Changing an antibody Fv against a Hymenobacter secretion system C-terminal sorting domain-containing protein

Target (residues unprefixed): METAKPSSDALKITLDTNPITKRLSVRTDSAGPTRVEINDADGRPVLTRDLITGNRAAVLDVSRLPTGQYIVQCSSGTRKGAKRLMLE

Starting Fv (heavy chain H: and light chain L:, each numbered sequentially): VH: EVQLVESGGGVVQPGGSLRLSCVASGFTLSNYYMNWVRQAPGKGLEWVAFVSDDGKYKYYAESVRGRFTISRDDSKNTVFLQMDSLRPEDTAIYYCAKRPPEEEPFETDNVLDHWGQGTLVTVSS VL: QSALTQPASVSGSPGQSITISCTGTTSDIGRLAQVSWYQQHPGKAPKAIIFDNDKRPSGISNRFSGSKFGNTASLTISGLQAEDEADYYCAAEAKLMQWLFGGGTKVTVL

Predicted starting complex, target first:
């Protein structure tokens, strides 16, 4: 039995978009409190949500985000992960 | 109709204890994160405590950590705030407040969309 | 940490527009994406009037609008009316699941 290291161990992030509803589904391999940040190309946060995912995805309304490249960053405890997102 | 009703406030001496209750109606508490927010007389709002929907995760303002305990009993649709080692600066109206429900597909908004009427706690000699 | 900074008071005449600022540090507001605003009449509980910087909950007049640029969020009340006389608070989840409120602004309608 080992504790997770405080380190660069990446959270695994799964993204799925619905182009009709303009919703983004975010799933991580964390069961605990998680901050989800969507950042623009310059690294500025444009959407932040705090949630406890467990075994379900968080669903975010991204209809107000312009077409373009984004980075979805998730943090849970000391674990962090990031994944690219192209909208439209 | 969604309602939150706080109770259990009163007058206590410094060092005393009180337990506040927040009874929810018009919705099932077990699906919601819950918060306590207080307001000292003539002052602004100060967040106090958070409890997750399953009760496993709790956060506290630094000013109350180690003295206050948030809990929930979903079978009674009730959230509690146990306040120990009370100080005069804890004198305030205490509100419970909730975030909006997740919807289909699950959405989580960062807002306290419903608040109770508050219950007054006075800590004085 | 310290409260978000709001002016202590703002006043206006009926029909005018007023704007309330809410300023934080880069770590409070500049790095956070969303701010919410709450209205509180005397003796009453706070009521959410703006979330996600500029969205209105159902039932909130379109006279209330919000914006955020850099480290500052703003609430604008257009067509000022007597019932708008109240205290107004901005808020952000500065830490995970933890709220930070502004000091509050008293709006007076002259």
């Amino acid at each position: 039995m080992e504790t997770a290291k405080p380190s660069s161990d990446a959270l695994k992030i799964t993204l799925d978009t619905n182009p009709i509803t303009k919703r983004l589904s975010v799933r991580t391999d964390s069961a605990g409190p998680t901050r989800v940040e969507i950042n623009d190309a310059d690294g500025r946060p444009v959407l932040t949500r705090d949630l406890i995912t467990g075994n379900r995805a968080a669903v975010l309304d991204v209809s107000r985000l312009p077409t373009g490249q984004y980075i979805v960053q998730c943090s849970s405890g000391t674990r962090k992960g990031a994944k690219r997102l192209m909208l439209e | 109709e969604v309602q939150l009703v706080e109770s259990g406030g009163g007058v206590v001496q410094p060092g005393g204890s009180l337990r506040l209750s927040c009874v929810a109606s018009g919705f099932t508490l077990s699906n919601y994160y819950m918060n306590w927010v207080r307001q000292a007389p003539g002052k602004g709002l100060e967040w106090v405590a958070f409890v997750s929907d399953d009760g496993k995760y709790k956060y506290y303002a630094e000013s109350v950590r180690g003295r206050f305990t948030i809990s929930r009993d979903d079978s009674k649709n009730t959230v509690f705030l146990q306040m120990d080692s009370l100080r005069p600066e804890d004198t305030a109206i205490y509100y419970c407040a909730k975030r909006p429900p997740e919807e289909e597909p699950f959405e989580t908004d960062n807002v306290l969309d419903h608040w109770g009427q508050g219950t007054l706690v006075t800590v004085s000699s | 940490q310290s409260a978000l900074t709001q002016p202590a008071s703002v006043s206006g005449s009926p029909g005018q527009s007023i704007t309330i600022s809410c300023t934080g540090t880069t770590s409070d507001i500049g790095r956070l994406a969303q701010v919410s605003w709450y209205q509180q009449h005397p003796g009453k509980a706070p009521k959410a009037i703006i979330f996600d910087n500029d969205k209105r909950p159902s039932g909130i007049s379109n006279r209330f609008s919000g914006s955020k640029f850099g480290n500052t969020a703003s609430l604008t009340i257009s067509g000022l009316q007597a019932e708008d006389e109240a205290d107004y608070y901005c808020a952000a989840e500065a830490k995970l699941m933890q709220w930070l409120f502004g000091g509050g602004t008293k709006v007076t309608v002259l």

All structures and binding outcomes here are computational predictions, not measurements.

Candidate 1. H:Tyr33, in CDR-H1, rests against Ile52 in a target loop and hydrogen-bonds to its backbone. Can you say whether H:Y33V raises binding? Result: It doesn't; predicted binding falls, and the starting design stays. No reliable pose emerges. Valine has neither tyrosine's reach nor its hydroxyl, which may explain the loss.

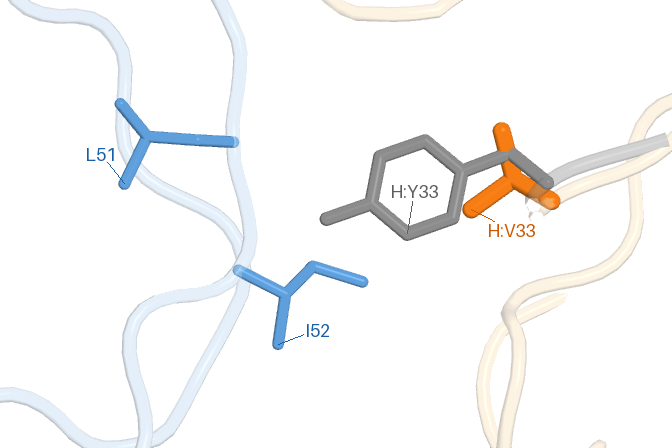
H:Y33V beside Leu51 and Ile52, with the old side chain gray, the new one orange and target residues blue. Each close-up shows one of several predicted models, with close polar atoms joined by dashes; the text follows the consensus of the predictions, so the two can differ.

Candidate 2. In CDR-H3, H:Glu104 has no steady contact and H:Asp109 forms a salt bridge with Arg49; in CDR-L3, L:Ala94 grazes Arg35. Does H:E104V+H:D109P+L:A94P leave binding intact? Result: Yes, and predicted binding improves, making this the best design so far. H:Val104 brushes Arg23, H:Pro109 lies against Arg49, and the L:Pro94 backbone hydrogen-bonds to Arg35. H:Glu107 gains contact with Leu60, while H:Asn110 and L:Lys95 lose hydrogen bonds. The prolines may steady their loops, but no single change can be credited.

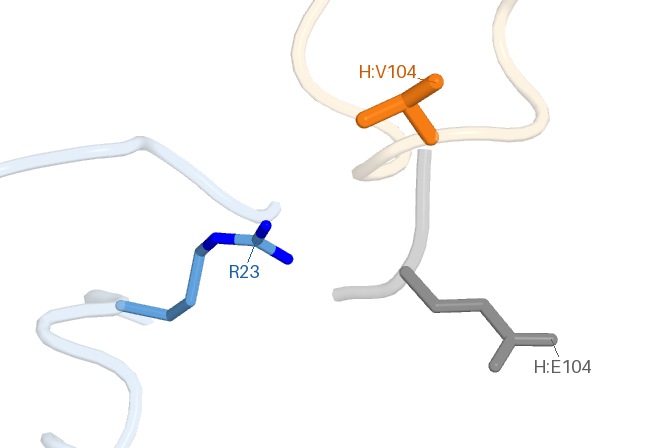
H:E104V near Arg23.

Candidate 3. H:Phe106 leans on Arg56, H:Thr108 skims Arg49, and L:Gln34 in CDR-L1 meets Thr48. Might the H:F106L+H:T108L+L:Q34S variant bind more poorly? Result: Yes, much poorer binding is expected, and the changes are dropped. Without a dependable pose, the cause cannot be traced.

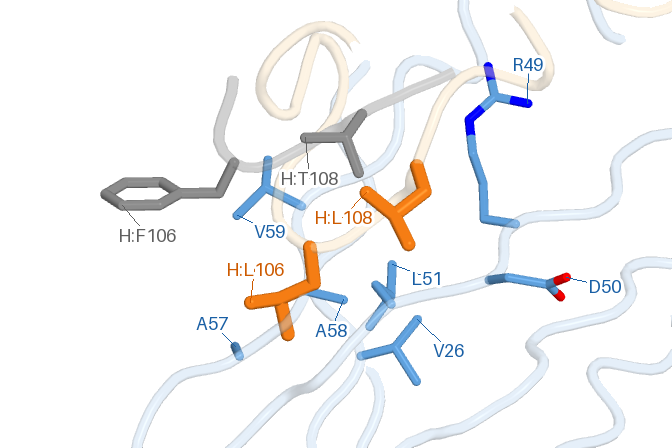
H:F106L and H:T108L near Arg49, Leu51 and Val59.

Candidate 4. H:Tyr33 holds Leu51 and Ile52, and H:Phe106 touches Arg56. H:Glu107 pairs backbones with Val59 and contacts Leu60 and the like-charged Asp61. Is H:Y33N+H:F106S+H:E107D a stronger binder? Result: No, it is predicted to be far weaker and is set aside. Its placement is uncertain. Losing the tyrosine is a plausible cause, given candidate 1.

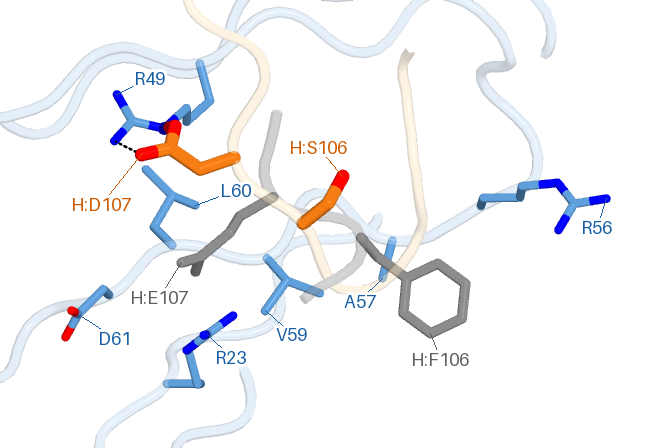
H:E107D and H:F106S near Arg49, Arg56, Val59 and Asp61.

Candidate 5. L:Gln34 sits against Thr48, on a target strand. Can you say whether L:Q34M raises binding? Result: It doesn't; predicted binding drops sharply, so glutamine stays. No convincing complex forms. Methionine is similar in length but lacks the amide, suggesting that this spot prefers a polar group.

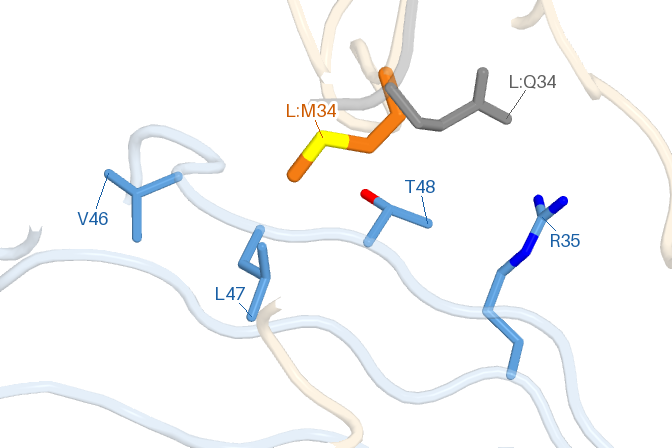
L:Q34M near Arg35, Leu47 and Thr48.

Candidate 6. H:Tyr33 bonds to the Ile52 backbone, H:Tyr57 in CDR-H2 covers Gly32, Pro33 and Ile52, and H:Pro109 rests on Arg49. Does H:Y33F+H:Y57E+H:P109D leave binding intact? Result: No, predicted binding is badly impaired, and none of these is kept. The pose is unresolved. Removing a hydroxyl, putting charge on a nonpolar patch and undoing a proline could each contribute.

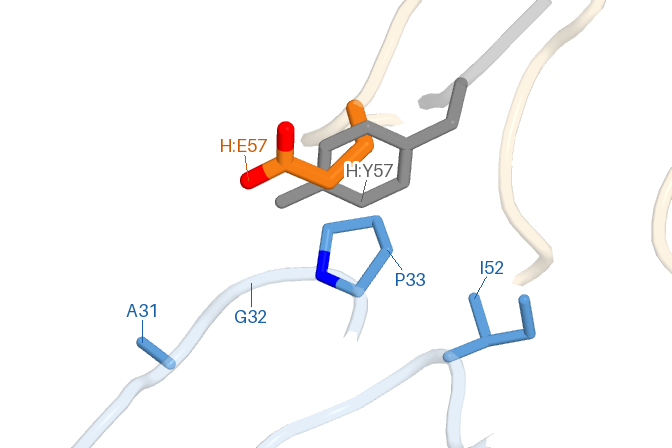
H:Y57E near Gly32, Pro33 and Ile52.

Candidate 7. H:Tyr33 combines contact with Leu51 and Ile52 with a hydrogen bond to the Ile52 backbone. Might the H:Y33W variant bind more poorly? Result: Yes, far poorer binding is expected, and tyrosine remains. No trustworthy pose is found. Since small valine and bulky tryptophan both lose, the site probably needs tyrosine's particular shape and hydroxyl.

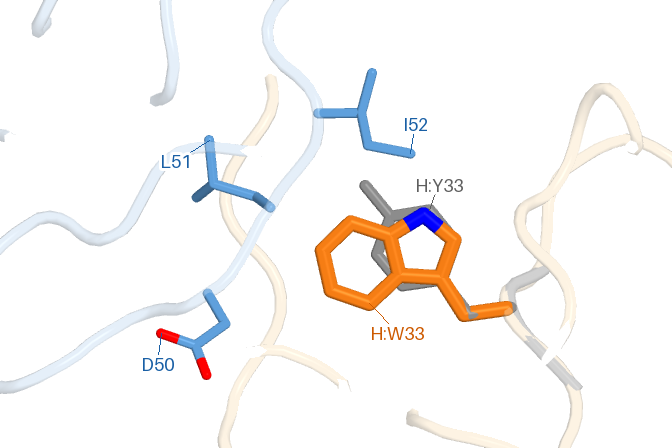
H:Y33W beside Asp50, Leu51 and Ile52.

Candidate 8. H:Pro105 grazes Arg23 and Val59, and L:Leu32 grazes Arg35, Pro45 and Thr48. L:Ala33 nestles against Pro45, Val46 and Leu47, its backbone bonding to Thr48. Is H:P105K+L:L32F+L:A33T a stronger binder? Result: No, it is modelled as much weaker and is discarded. H:Lys105 only brushes Val59, L:Phe32 presses on Arg35 and Thr48, and L:Thr33 hydrogen-bonds to Thr48 but loses Leu47. H:Arg99 and H:Asn110 both lose their bonds to the Asp50 backbone, so the added bulk may shift the binder at the heavy chain's expense.

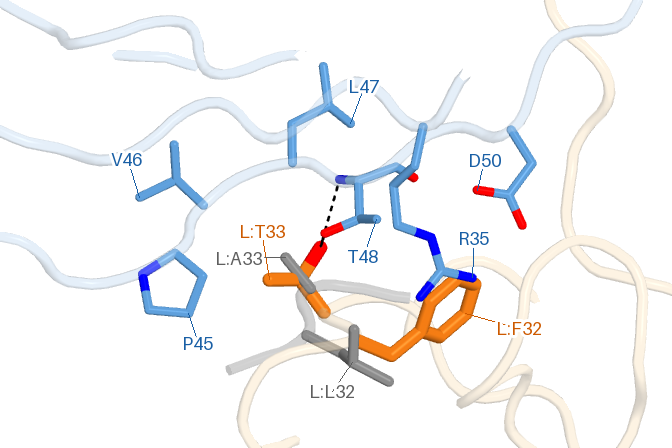
L:A33T and L:L32F near Arg35, Pro45, Val46 and Thr48.

Candidate 9. L:Gln34 lies against Thr48. Can you say whether the shorter amide of L:Q34N raises binding? Result: It does in the prediction, giving a new best design so far. L:Asn34 keeps the Thr48 contact, and H:Ser52 now reaches the target's Ile52. Unlike methionine, asparagine preserves the amide, and its shortness may let the partners settle closer.

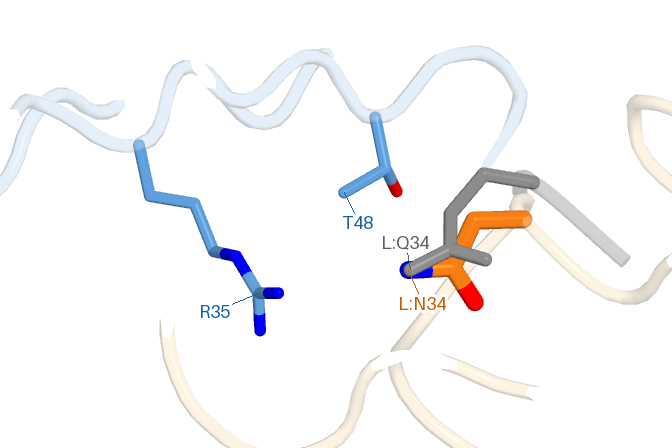
L:Q34N near Arg35 and Thr48.

Candidate 10. H:Phe106 now contacts Arg23, Val59 and Asp61, H:Pro109 skims Arg49, and L:Leu96 in CDR-L3 spans Pro33, Arg35 and Asp50. Does H:F106L+H:P109S+L:L96T leave binding intact? Result: No, predicted binding suffers, and the changes are dropped. H:Leu106 keeps those neighbours and adds Leu60, while H:Ser109 still skims Arg49. L:Thr96 retains only Asp50, and H:Ser52 leaves Ile52. The lost packing is a likely cause, though it is not isolated.

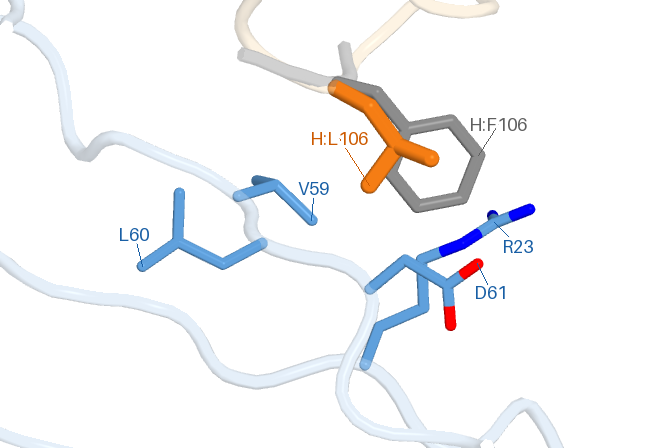
H:F106L near Arg23, Val59, Leu60 and Asp61.

Candidate 11. H:Phe106 touches Arg23, Val59 and Asp61, L:Ala33 fits against Pro45 through Thr48, and L:Pro57 in CDR-L2 has no steady contact. Might H:F106T+L:A33V+L:P57L bind more poorly? Result: Yes, much poorer binding is expected, so it is set aside. No clear pose emerges. Valine, branched like the threonine of candidate 8, may crowd the alanine's site.

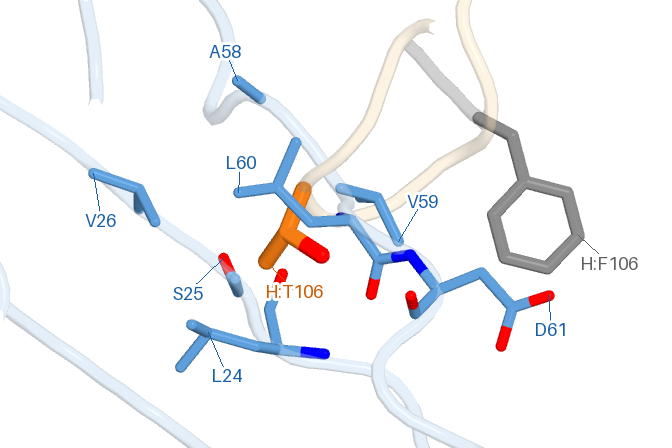
H:F106T near Val59, Leu60 and Asp61.

Candidate 12. H:Tyr33 and H:Tyr57 both meet Ile52, the latter also Gly32 and Pro33, while L:Ala33 adjoins Pro45 through Thr48. Is H:Y33W+H:Y57F+L:A33V a stronger binder? Result: No, it is predicted to be far weaker and is not kept. It has no reliable pose. H:Y33W is already costly alone, so this says little about the other changes.

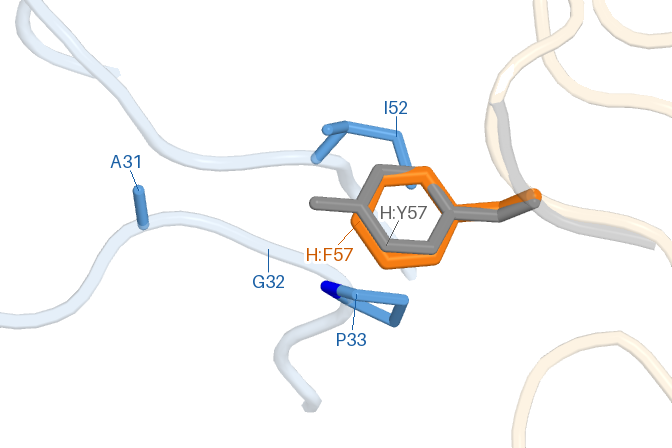
H:Y57F near Gly32, Pro33 and Ile52.

Candidate 13. L:Lys55, in CDR-L2, lies against Arg64 despite their shared positive charge. Can you say whether L:K55R raises binding? Result: It does; predicted binding rises, and this becomes the best design so far. L:Arg55 keeps both the contact and the like charge, while H:Phe106 leaves Arg23. Flat guanidinium groups can stack, but the contacts alone do not explain the gain.

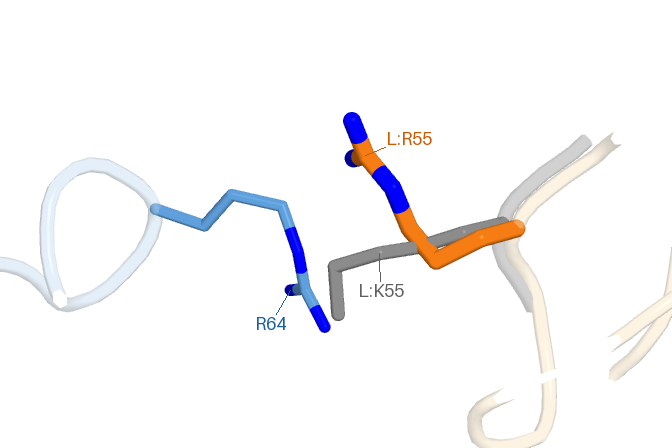
L:K55R beside Arg64.

Candidate 14. H:Asp53, in CDR-H2, has no steady contact. H:Glu107 forms a salt bridge with Arg49 and lies along Val59, Leu60 and the like-charged Asp61. L:Glu93 bonds through its backbone to Arg35, close to acidic Asp50. Does H:D53Y+H:E107D+L:E93L leave binding intact? Result: Yes, and predicted binding improves, so all three carry forward. H:Tyr53 rests on Ile52 and hydrogen-bonds to its backbone. H:Asp107 keeps the salt bridge and bonds to the Asp61 backbone, and L:Leu93 keeps the Arg35 bond, though L:Leu96 loses contact with Thr34. Both acidic repulsions disappear, which may help alongside the new tyrosine; their shares are unknown.

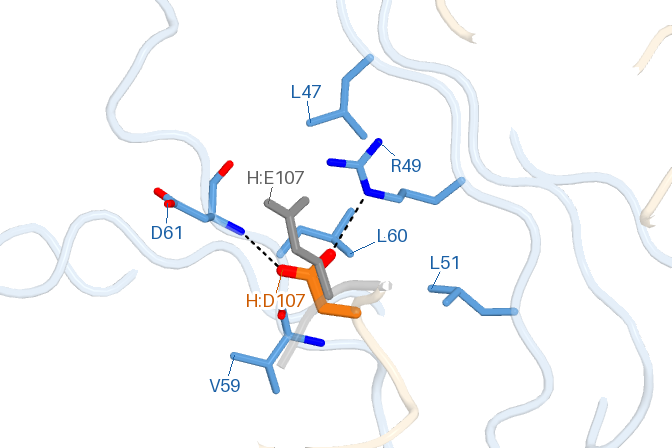
H:E107D near Arg49, Val59, Leu60 and Asp61.

Candidate 15. H:Phe106 now leans on Thr53 and Arg56. Might H:F106S bind more poorly? Result: No; predicted binding is similar, and phenylalanine stays. H:Ser106 only brushes Leu51, Ala58 and Val59. The ring's partners shift between designs, suggesting that it is no fixed anchor.

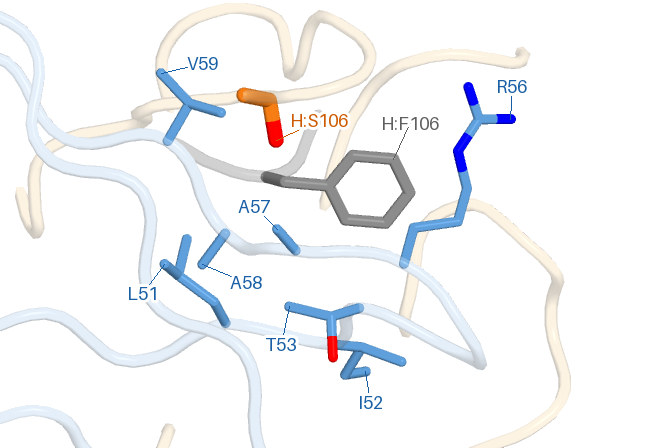
H:F106S near Leu51, Thr53, Arg56 and Val59.

The best design overall is candidate 14, predicted to bind far better than the start. It carries H:D53Y+H:E104V+H:E107D+H:D109P+L:Q34N+L:K55R+L:E93L+L:A94P.

Final design: VH: EVQLVESGGGVVQPGGSLRLSCVASGFTLSNYYMNWVRQAPGKGLEWVAFVSYDGKYKYYAESVRGRFTISRDDSKNTVFLQMDSLRPEDTAIYYCAKRPPEEVPFDTPNVLDHWGQGTLVTVSS VL: QSALTQPASVSGSPGQSITISCTGTTSDIGRLANVSWYQQHPGKAPKAIIFDNDRRPSGISNRFSGSKFGNTASLTISGLQAEDEADYYCAALPKLMQWLFGGGTKVTVL

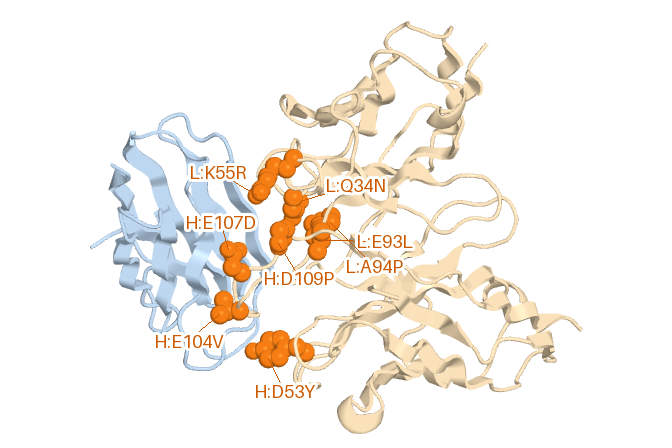
The final complex, with the target pale blue, the binder pale orange and side chains that differ from the start as orange spheres.

The predictions favor tyrosines around the target's Ile52: H:Tyr33 and H:Tyr53 supply packing and hydrogen bonds to its backbone, while H:Tyr57 also covers Pro33. Along the neighbouring strand they favor small L:Ala33 and the short amide of L:Asn34 at Thr48, acidic H:Asp107 and L:Asp52 at Arg49, and H:Arg99 bonded to the Asp50 backbone. CDR-L3 offers backbone hydrogen bonds to Arg35 and nonpolar packing from L:Leu96 and L:Met97. At Arg64, L:Asp54 supplies a salt bridge, and L:Arg55 is preferred to lysine.

Position H:106 appears tolerant in the final design. The predictions argue against replacing H:Tyr33 or putting methionine at L:34. Less firmly, because these changes come in groups, they disfavor enlarging L:Ala33, shrinking L:Leu96 and leaving acidic side chains close to those of Asp50 and Asp61.